Designing a minibinder against a hemerythrin-like protein

How do you grip a surface where oily side chains lie among acids and bases? A binder has to cover the nonpolar parts without stranding a charge away from water or pressing it against a like charge. That is the problem posed by this mostly helical site on a hemerythrin-like domain-containing protein from Betaproteobacteria.

Target sequence: MSTTITTLVRQHRDCDEAIEQVEACVRAKDWDAAAGAFARLEFALQGNFSTEEQRLFPAFEQAVGFSNGPTAVMRHEHDEVRGLLDNAREWLELKDVAALAAELDTLVVLLQQHNVKEENVLFPMCQAQVKGLDTLLADFASGPAAHP

Starting minibinder, 91 residues: MEKRKAEELEKKLYEEFLEALKKTKNPEVKEAYVEMWFELWELLAKGEISREDYRKMAKILIEAFKNPVDREEEFEEKEEYLERRRRRGFR

Predicted structure:
Amino acid sequence: MSTTITTLVRQHRDCDEAIEQVEACVRAKDWDAAAGAFARLEFALQGNFSTEEQRLFPAFEQAVGFSNGPTAVMRHEHDEVRGLLDNAREWLELKDVAALAAELDTLVVLLQQHNVKEENVLFPMCQAQVKGLDTLLADFASGPAAHP
Amino acid sequence: MEKRKAEELEKKLYEEFLEALKKTKNPEVKEAYVEMWFELWELLAKGEISREDYRKMAKILIEAFKNPVDREEEFEEKEEYLERRRRRGFR
């Protein structure tokens, strides 16, 4: 398995854990901790999505010569998740436990289905089609220290 | 390519896809591949891809189906996570 694929799968598990941490803080009604946990969730999801959107998806699309197939489905689902995050942030700011819990439940289901498709369909396709996959993320910055 | 030959090749690809589905035990994985196959077929039906590109992508999808990258231990961790969530939802 490519080191790029291993990295992306690890990012998916980090996002799963981040959601669980938000939920724990909300159950405890620790709103300061919940706000911190939610910010970490947003950072983790945007990091995973931007890595895929800026490096993995373009590499696959270039390799197969086609951009309106599986990667278009994945890009659409990223936007759906961003919408759920925007809603969840509003419920968190209002301290609306019921609305936030419902939004997080929807997020978990959508993200789980999304990650199953990436991990079981798209990533194997990338591993077969993308030359130089192992080095694809070598210069991709997830933080300030990675720029030249 | 002649229309009849293209349709025969596409039928063979679909049959190969169905065989891969029968061998897959995980229903979530089955559903993921079915959804991706349906998306590909919809593009062809709308005229948004050529029949040649449809066949190329179908072959790539079938080959990915045969060569998974997901490890059993990652799958078991995900199932444990989902089980914890289901137990909380029943409280």

Nothing here is measured; all structures and outcomes are computational predictions. Each trial alters the running best, initially the starting design. Target residues are labelled as such, and all others are the binder's.

Trial 1. A32, in helix 2, rests against target K117, and loop residue V69 touches target M1, P124 and Q127. What effect should we expect from A32P with V69A?

Result: Binding is expected to diminish greatly, so both changes are dropped. No reliable bound arrangement emerges. Proline may disrupt the helix, but its effect cannot be separated from that of shrinking V69.

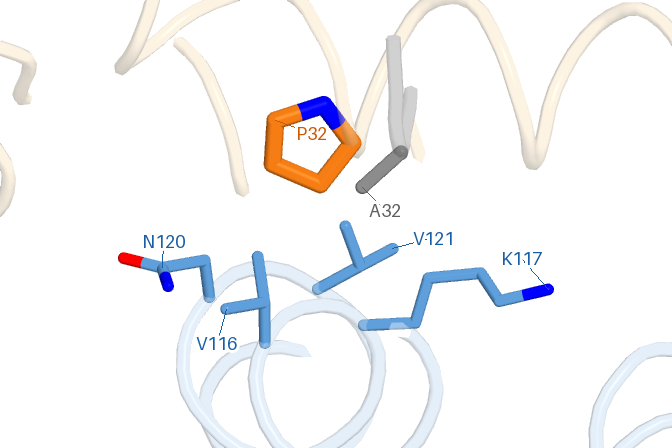
A32P near target V116, K117, N120 and V121, with the old side chain gray, the new one orange and target residues blue. Here and below, any dashes link polar atoms that lie close in one sampled model; the description keeps to bonds found in a majority of the models.

Trial 2. Loop residue E48 grazes target N68. K78, in helix 4, forms a salt bridge with target E119 but lies near the like-charged target R13. How would E48R with K78I change the interaction?

Result: In the prediction it would weaken sharply, and the starting design stays. The binder cannot be placed with certainty, perhaps in part because isoleucine cannot make that salt bridge.

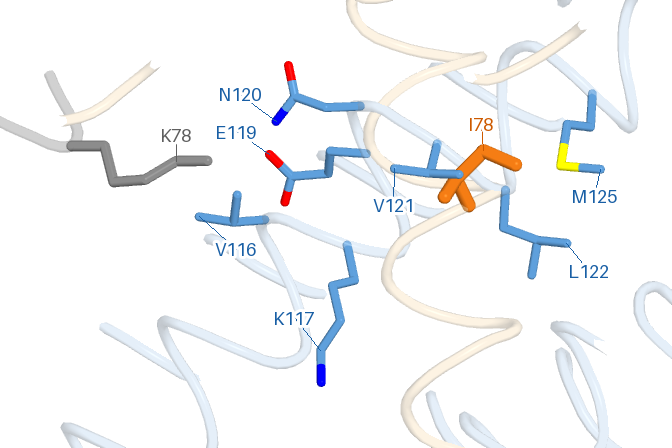
K78I laid onto the earlier pose, near target K117, E119 and N120.

Trial 3. In helix 4, L82 lies against target Q112, while G89 has no lasting contact. Is L82Y with G89R predicted to strengthen or weaken binding?

Result: It is predicted to strengthen it, and this becomes the running best. Y82 keeps target Q112 and hydrogen-bonds to target D16. R89 forms salt bridges with target E23 and D105 and touches target V108. Nearby, Y81 and R86 gain hydrogen bonds to target E20 and Q112, respectively. A hydroxyl and a positive charge both plausibly suit this acidic stretch.

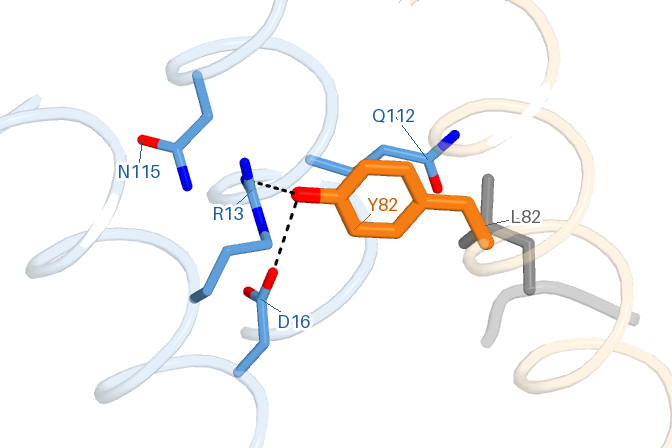
L82Y near target R13, D16, Q112 and N115.

Trial 4. M36, in helix 2, nestles among target P70, M74, K117 and V121. E48 brushes target N68, and R85, in helix 4, pairs with target E20 and E23. If we make M36Q, E48L and R85Q, do we lose affinity?

Result: Yes, predicted affinity falls steeply, and the changes are discarded. With no dependable complex to inspect, we can only suspect the polar amide in a largely oily pocket or the removal of R85's charge.

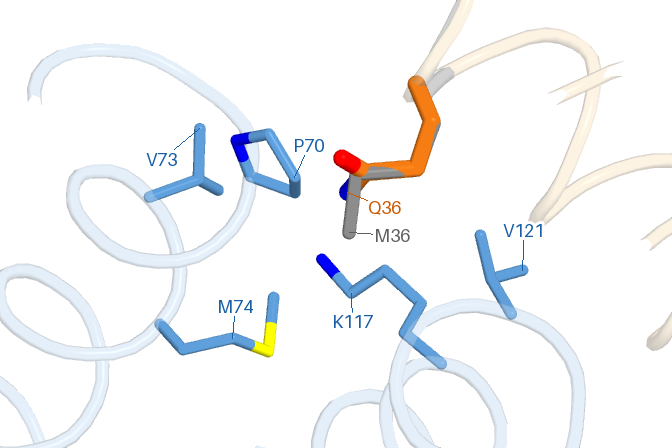
M36Q among target P70, M74, K117 and V121.

Trial 5. E35, in helix 2, forms a salt bridge with target K117. I60, in helix 3, covers target V64, M125 and Q129, and R85 still pairs with target E20 and E23. What should we expect from E35Y, I60S and R85V?

Result: Much weaker binding is expected, so the running best stands. The binder's position is unresolved. Giving up charge pairs and nonpolar bulk together may be too costly.

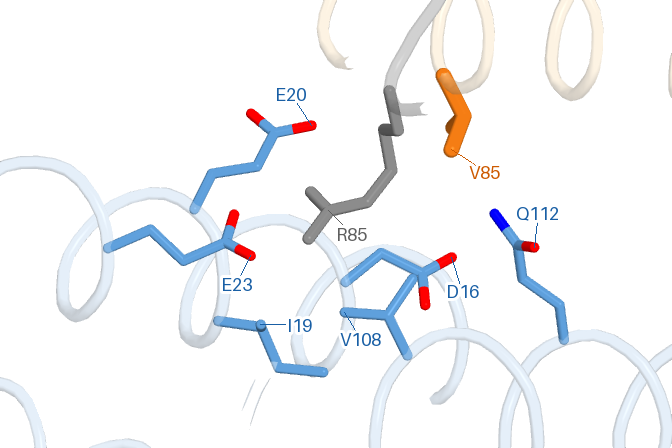
R85V near target I19, E20, E23 and V108.

Trial 6. Loop residue I49 just reaches target N68, and I60 meets target V64, M125 and Q129. How would I49L with I60L change the interaction?

Result: The modelled interaction would weaken, and neither change is kept. L49 reaches target F66, but L60 retains only target Q129. Leucine is as oily as isoleucine, so the difference may lie in shape.

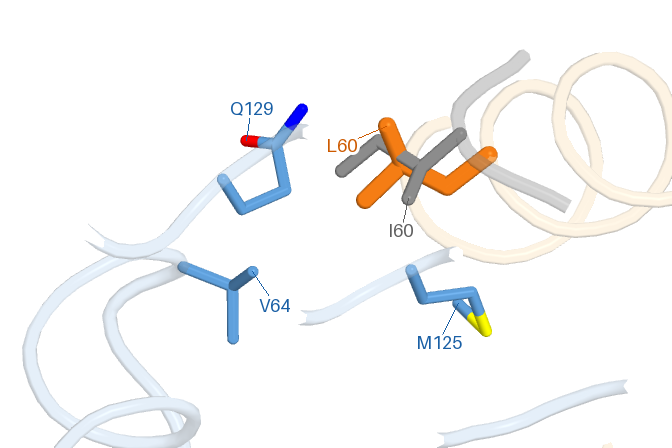
I60L beside target V64, M125 and Q129.

Trial 7. D53, in helix 3, sits against target F66. Y81 touches target D16 and hydrogen-bonds to target E20. Is D53N with Y81E predicted to strengthen or weaken binding?

Result: It is predicted to strengthen it, and both changes carry forward. N53 stays on target F66, E81 has no stable contact, and the binder shifts, bringing E28 and A32 onto target V116. A neutral amide may suit the aromatic ring better than a carboxylate, though E81 might also drive the shift by avoiding the target's acids.

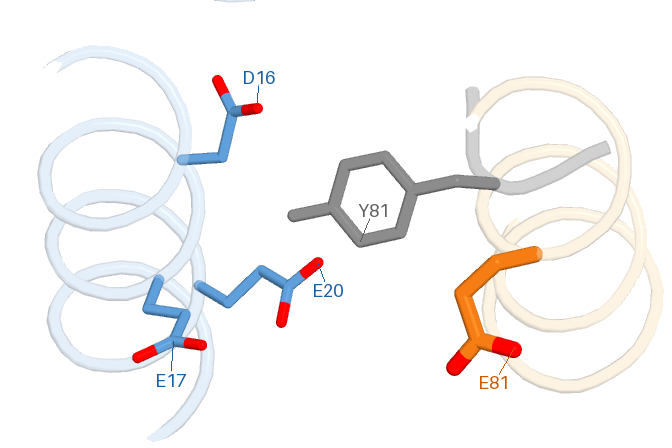
Y81E near target D16, E17 and E20.

Trial 8. N53 rests on target F66, while E74, in helix 4, now has no regular partner on the target. If we make N53D and E74I, do we lose affinity?

Result: Yes, computed affinity drops a long way, and the pair is rejected. D53 still meets target F66, and I74 reaches target M1, T6, V9 and R10. However, the binder moves and loses its hold on target V116. New contacts evidently need not make up for those displaced.

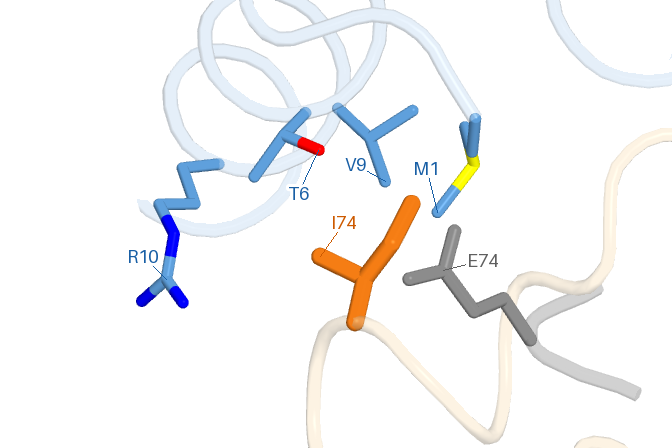
E74I near target M1, T6, V9 and R10, with the old binder laid onto the new pose.

Trial 9. A32 touches target V116, and N53 touches target F66. What is the expected effect of A32H with N53F?

Result: Binding is expected to diminish greatly, so we keep the running best. No trustworthy placement is found. Histidine may be too large for the space alanine fills, although N53F could also contribute.

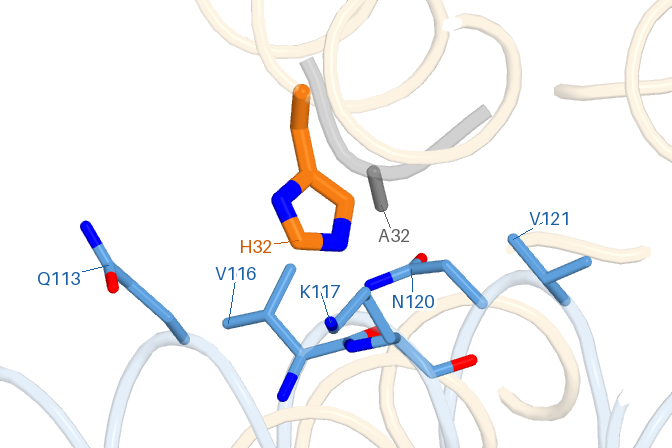
A32H laid onto the earlier pose, near target V116, K117 and N120.

Trial 10. E35 pairs with target K117, N53 lies on target F66, and Y82 no longer holds a steady contact. How would E35Q, N53F and Y82K change the interaction?

Result: As modelled, it would weaken severely, and none is retained. Q35 hydrogen-bonds to target K117, F53 meets target F66, and K82 stays free. The binder shifts, separating A32 from target V116 and breaking Y33's hydrogen bond to the backbone of target N120. Poorer seating of helix 2 is one possible cause.

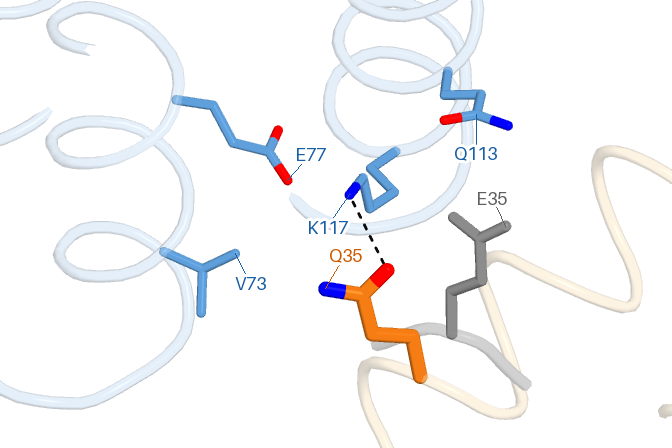
E35Q near target V73, E77, Q113 and K117.

Trial 11. M36 fills its pocket of target P70, M74, K117 and V121, and L43, further along helix 2, covers target G69. Is M36Q with L43V predicted to strengthen or weaken binding?

Result: It is predicted to weaken it greatly, so both are set aside. The binder moves off target V116, V43 meets target N68, and Q36 keeps only target P70 and V121. As in trial 4, glutamine seems a poor substitute for methionine, but neither trial tests it alone.

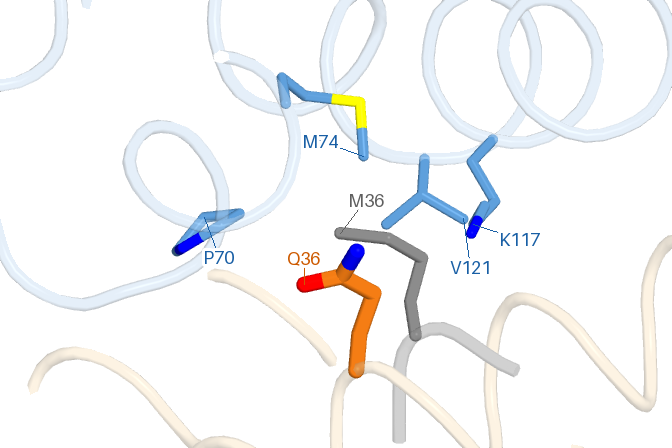
M36Q beside target P70, M74, K117 and V121.

Trial 12. Neither F75 nor R86, both in helix 4, consistently touches the target. If we make F75G and R86H, do we lose affinity?

Result: No, predicted affinity is about the same, and the running best stays. G75 makes no lasting contact, H86 skims target Q112, and the binder shifts, losing the salt bridge from E35 to target K117. Neither replaced side chain appears essential.

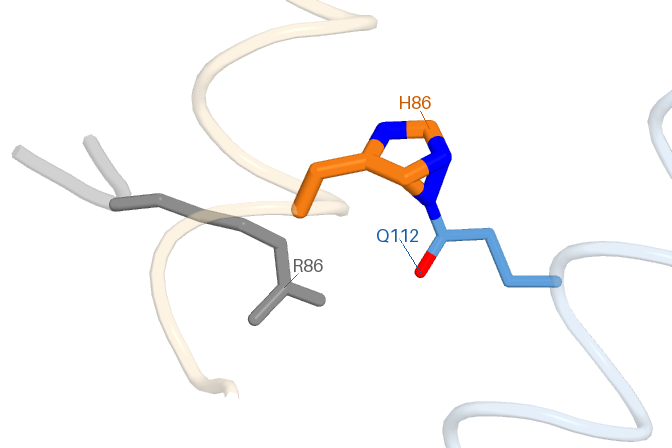
R86H near target Q112, with the old binder laid onto the new pose.

Trial 13. N53 lies against target F66, and F75 has no settled target contact. What should we expect from N53D with F75G?

Result: Binding is expected to diminish, and the pair is dropped. D53 stays on target F66, but the binder shifts, A32 leaves target V116, and E39 loses its salt bridge to target K117. Since F75G is tolerated in trial 12, suspicion falls on the charge at position 53, in keeping with trials 7 and 8.

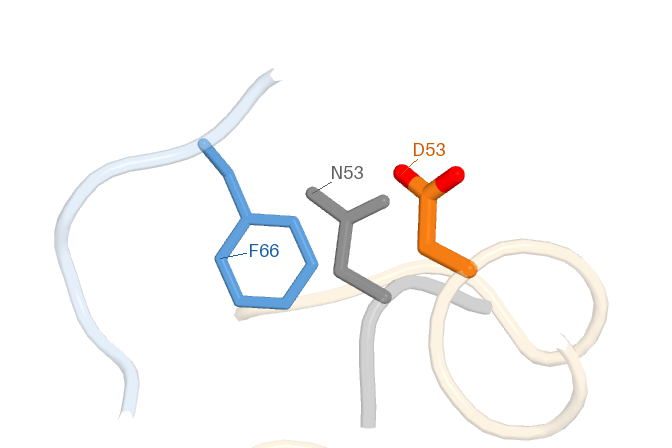
N53D beside target F66.

Trial 14. L43 covers target G69, and R86 lacks a regular partner. How would L43Q with R86H change the interaction?

Result: The predicted interaction would hardly change, so neither is adopted. Q43 stays on target G69 and hydrogen-bonds to its backbone, while H86 remains free. That bond may offset the loss of E39's salt bridge to target K117 and of M57's contact with target V64.

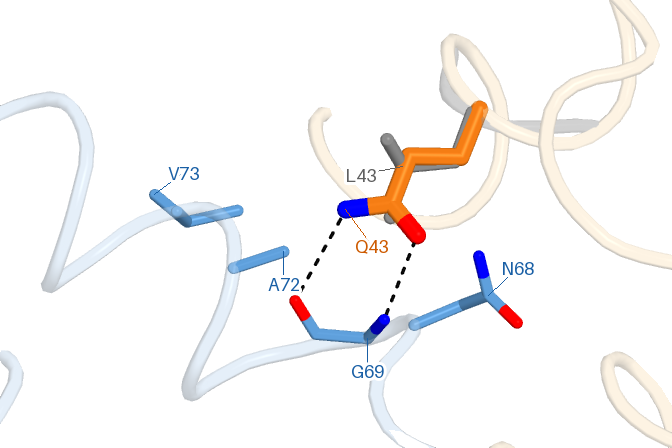
L43Q near target N68, G69, A72 and V73.

Trial 15. L61, in helix 3, presses on target V121, while E74 has no firm contact. Is L61A with E74A predicted to strengthen or weaken binding?

Result: It is predicted to weaken it greatly, and the running best holds. A61 touches target M125, and A74 grazes target M1. Lost bulk over target V121 is a plausible cause, but both trials that replace E74 fare badly, so it may matter in ways its contacts do not show.

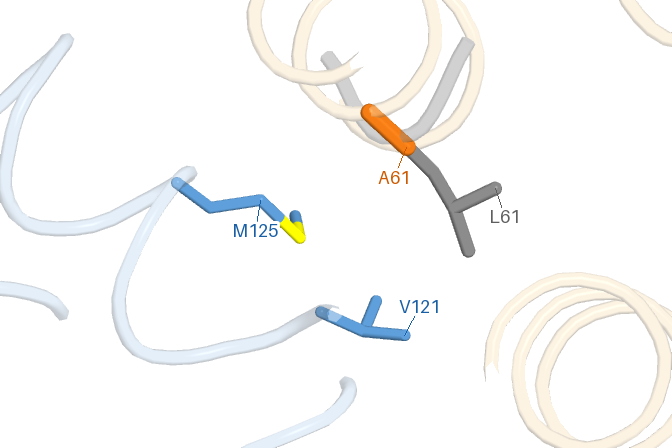
L61A beside target V121 and M125.

Trial 16. Y33, in helix 2, lies on target N120 and V121 and hydrogen-bonds to the former's backbone. E80 and R85, in helix 4, currently have no stable target contacts. If we make Y33H, E80Y and R85M, do we lose affinity?

Result: No, we gain predicted affinity, and all three are kept. H33 touches only target V121, while Y80 and M85 find no steady partners. M57 gains target M125, and E35 loses its salt bridge to target K117. These contacts do not readily explain the gain.

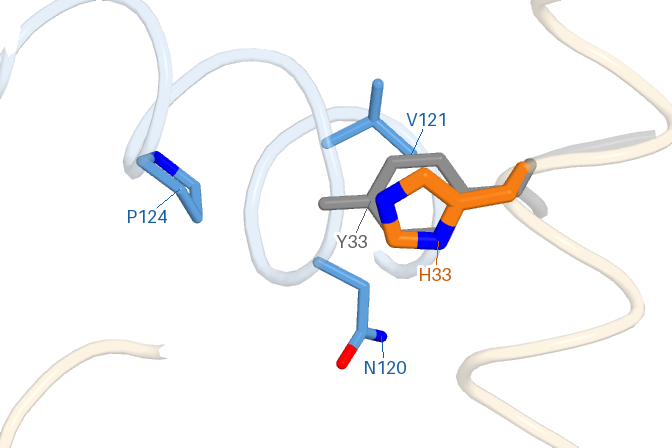
Y33H near target N120, V121 and P124.

The overall best is the design from trial 16, carrying Y33H, D53N, E80Y, Y81E, L82Y, R85M and G89R. It is predicted to bind far better than the start, and its interface is modelled with confidence.

Final sequence: MEKRKAEELEKKLYEEFLEALKKTKNPEVKEAHVEMWFELWELLAKGEISRENYRKMAKILIEAFKNPVDREEEFEEKEYEYERMRRRRFR

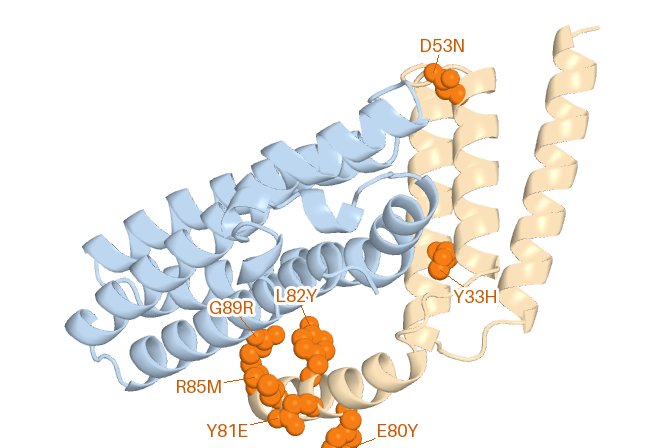
The whole final complex, with the target pale blue, the binder pale orange and side chains that differ from the start as orange spheres.

So what does this target want? The predictions favor a nonpolar core on helices 2 and 3: methionine at 36 against target P70, K117 and V121, with M57, I60, L61 and A64 covering the patch that includes target V64, V121, P124 and M125. They also favor small alanine at 32 beside target V116 and neutral asparagine at 53 against target F66. At the rim, E39 pairs with target K117, and position 43 accepts leucine or glutamine. In helix 4, Y82 and R89 touch target R13 and V108, while positions 75 and 86 look tolerant.

Because changes come in groups, the warnings are inferences. The predictions argue against proline or bulk at 32, polarity at 36, an acid or aromatic ring at 53, reshaping I60, trimming L61 and replacing E74. Above all, they favor keeping the nonpolar core seated, even at the price of a salt bridge at its edge.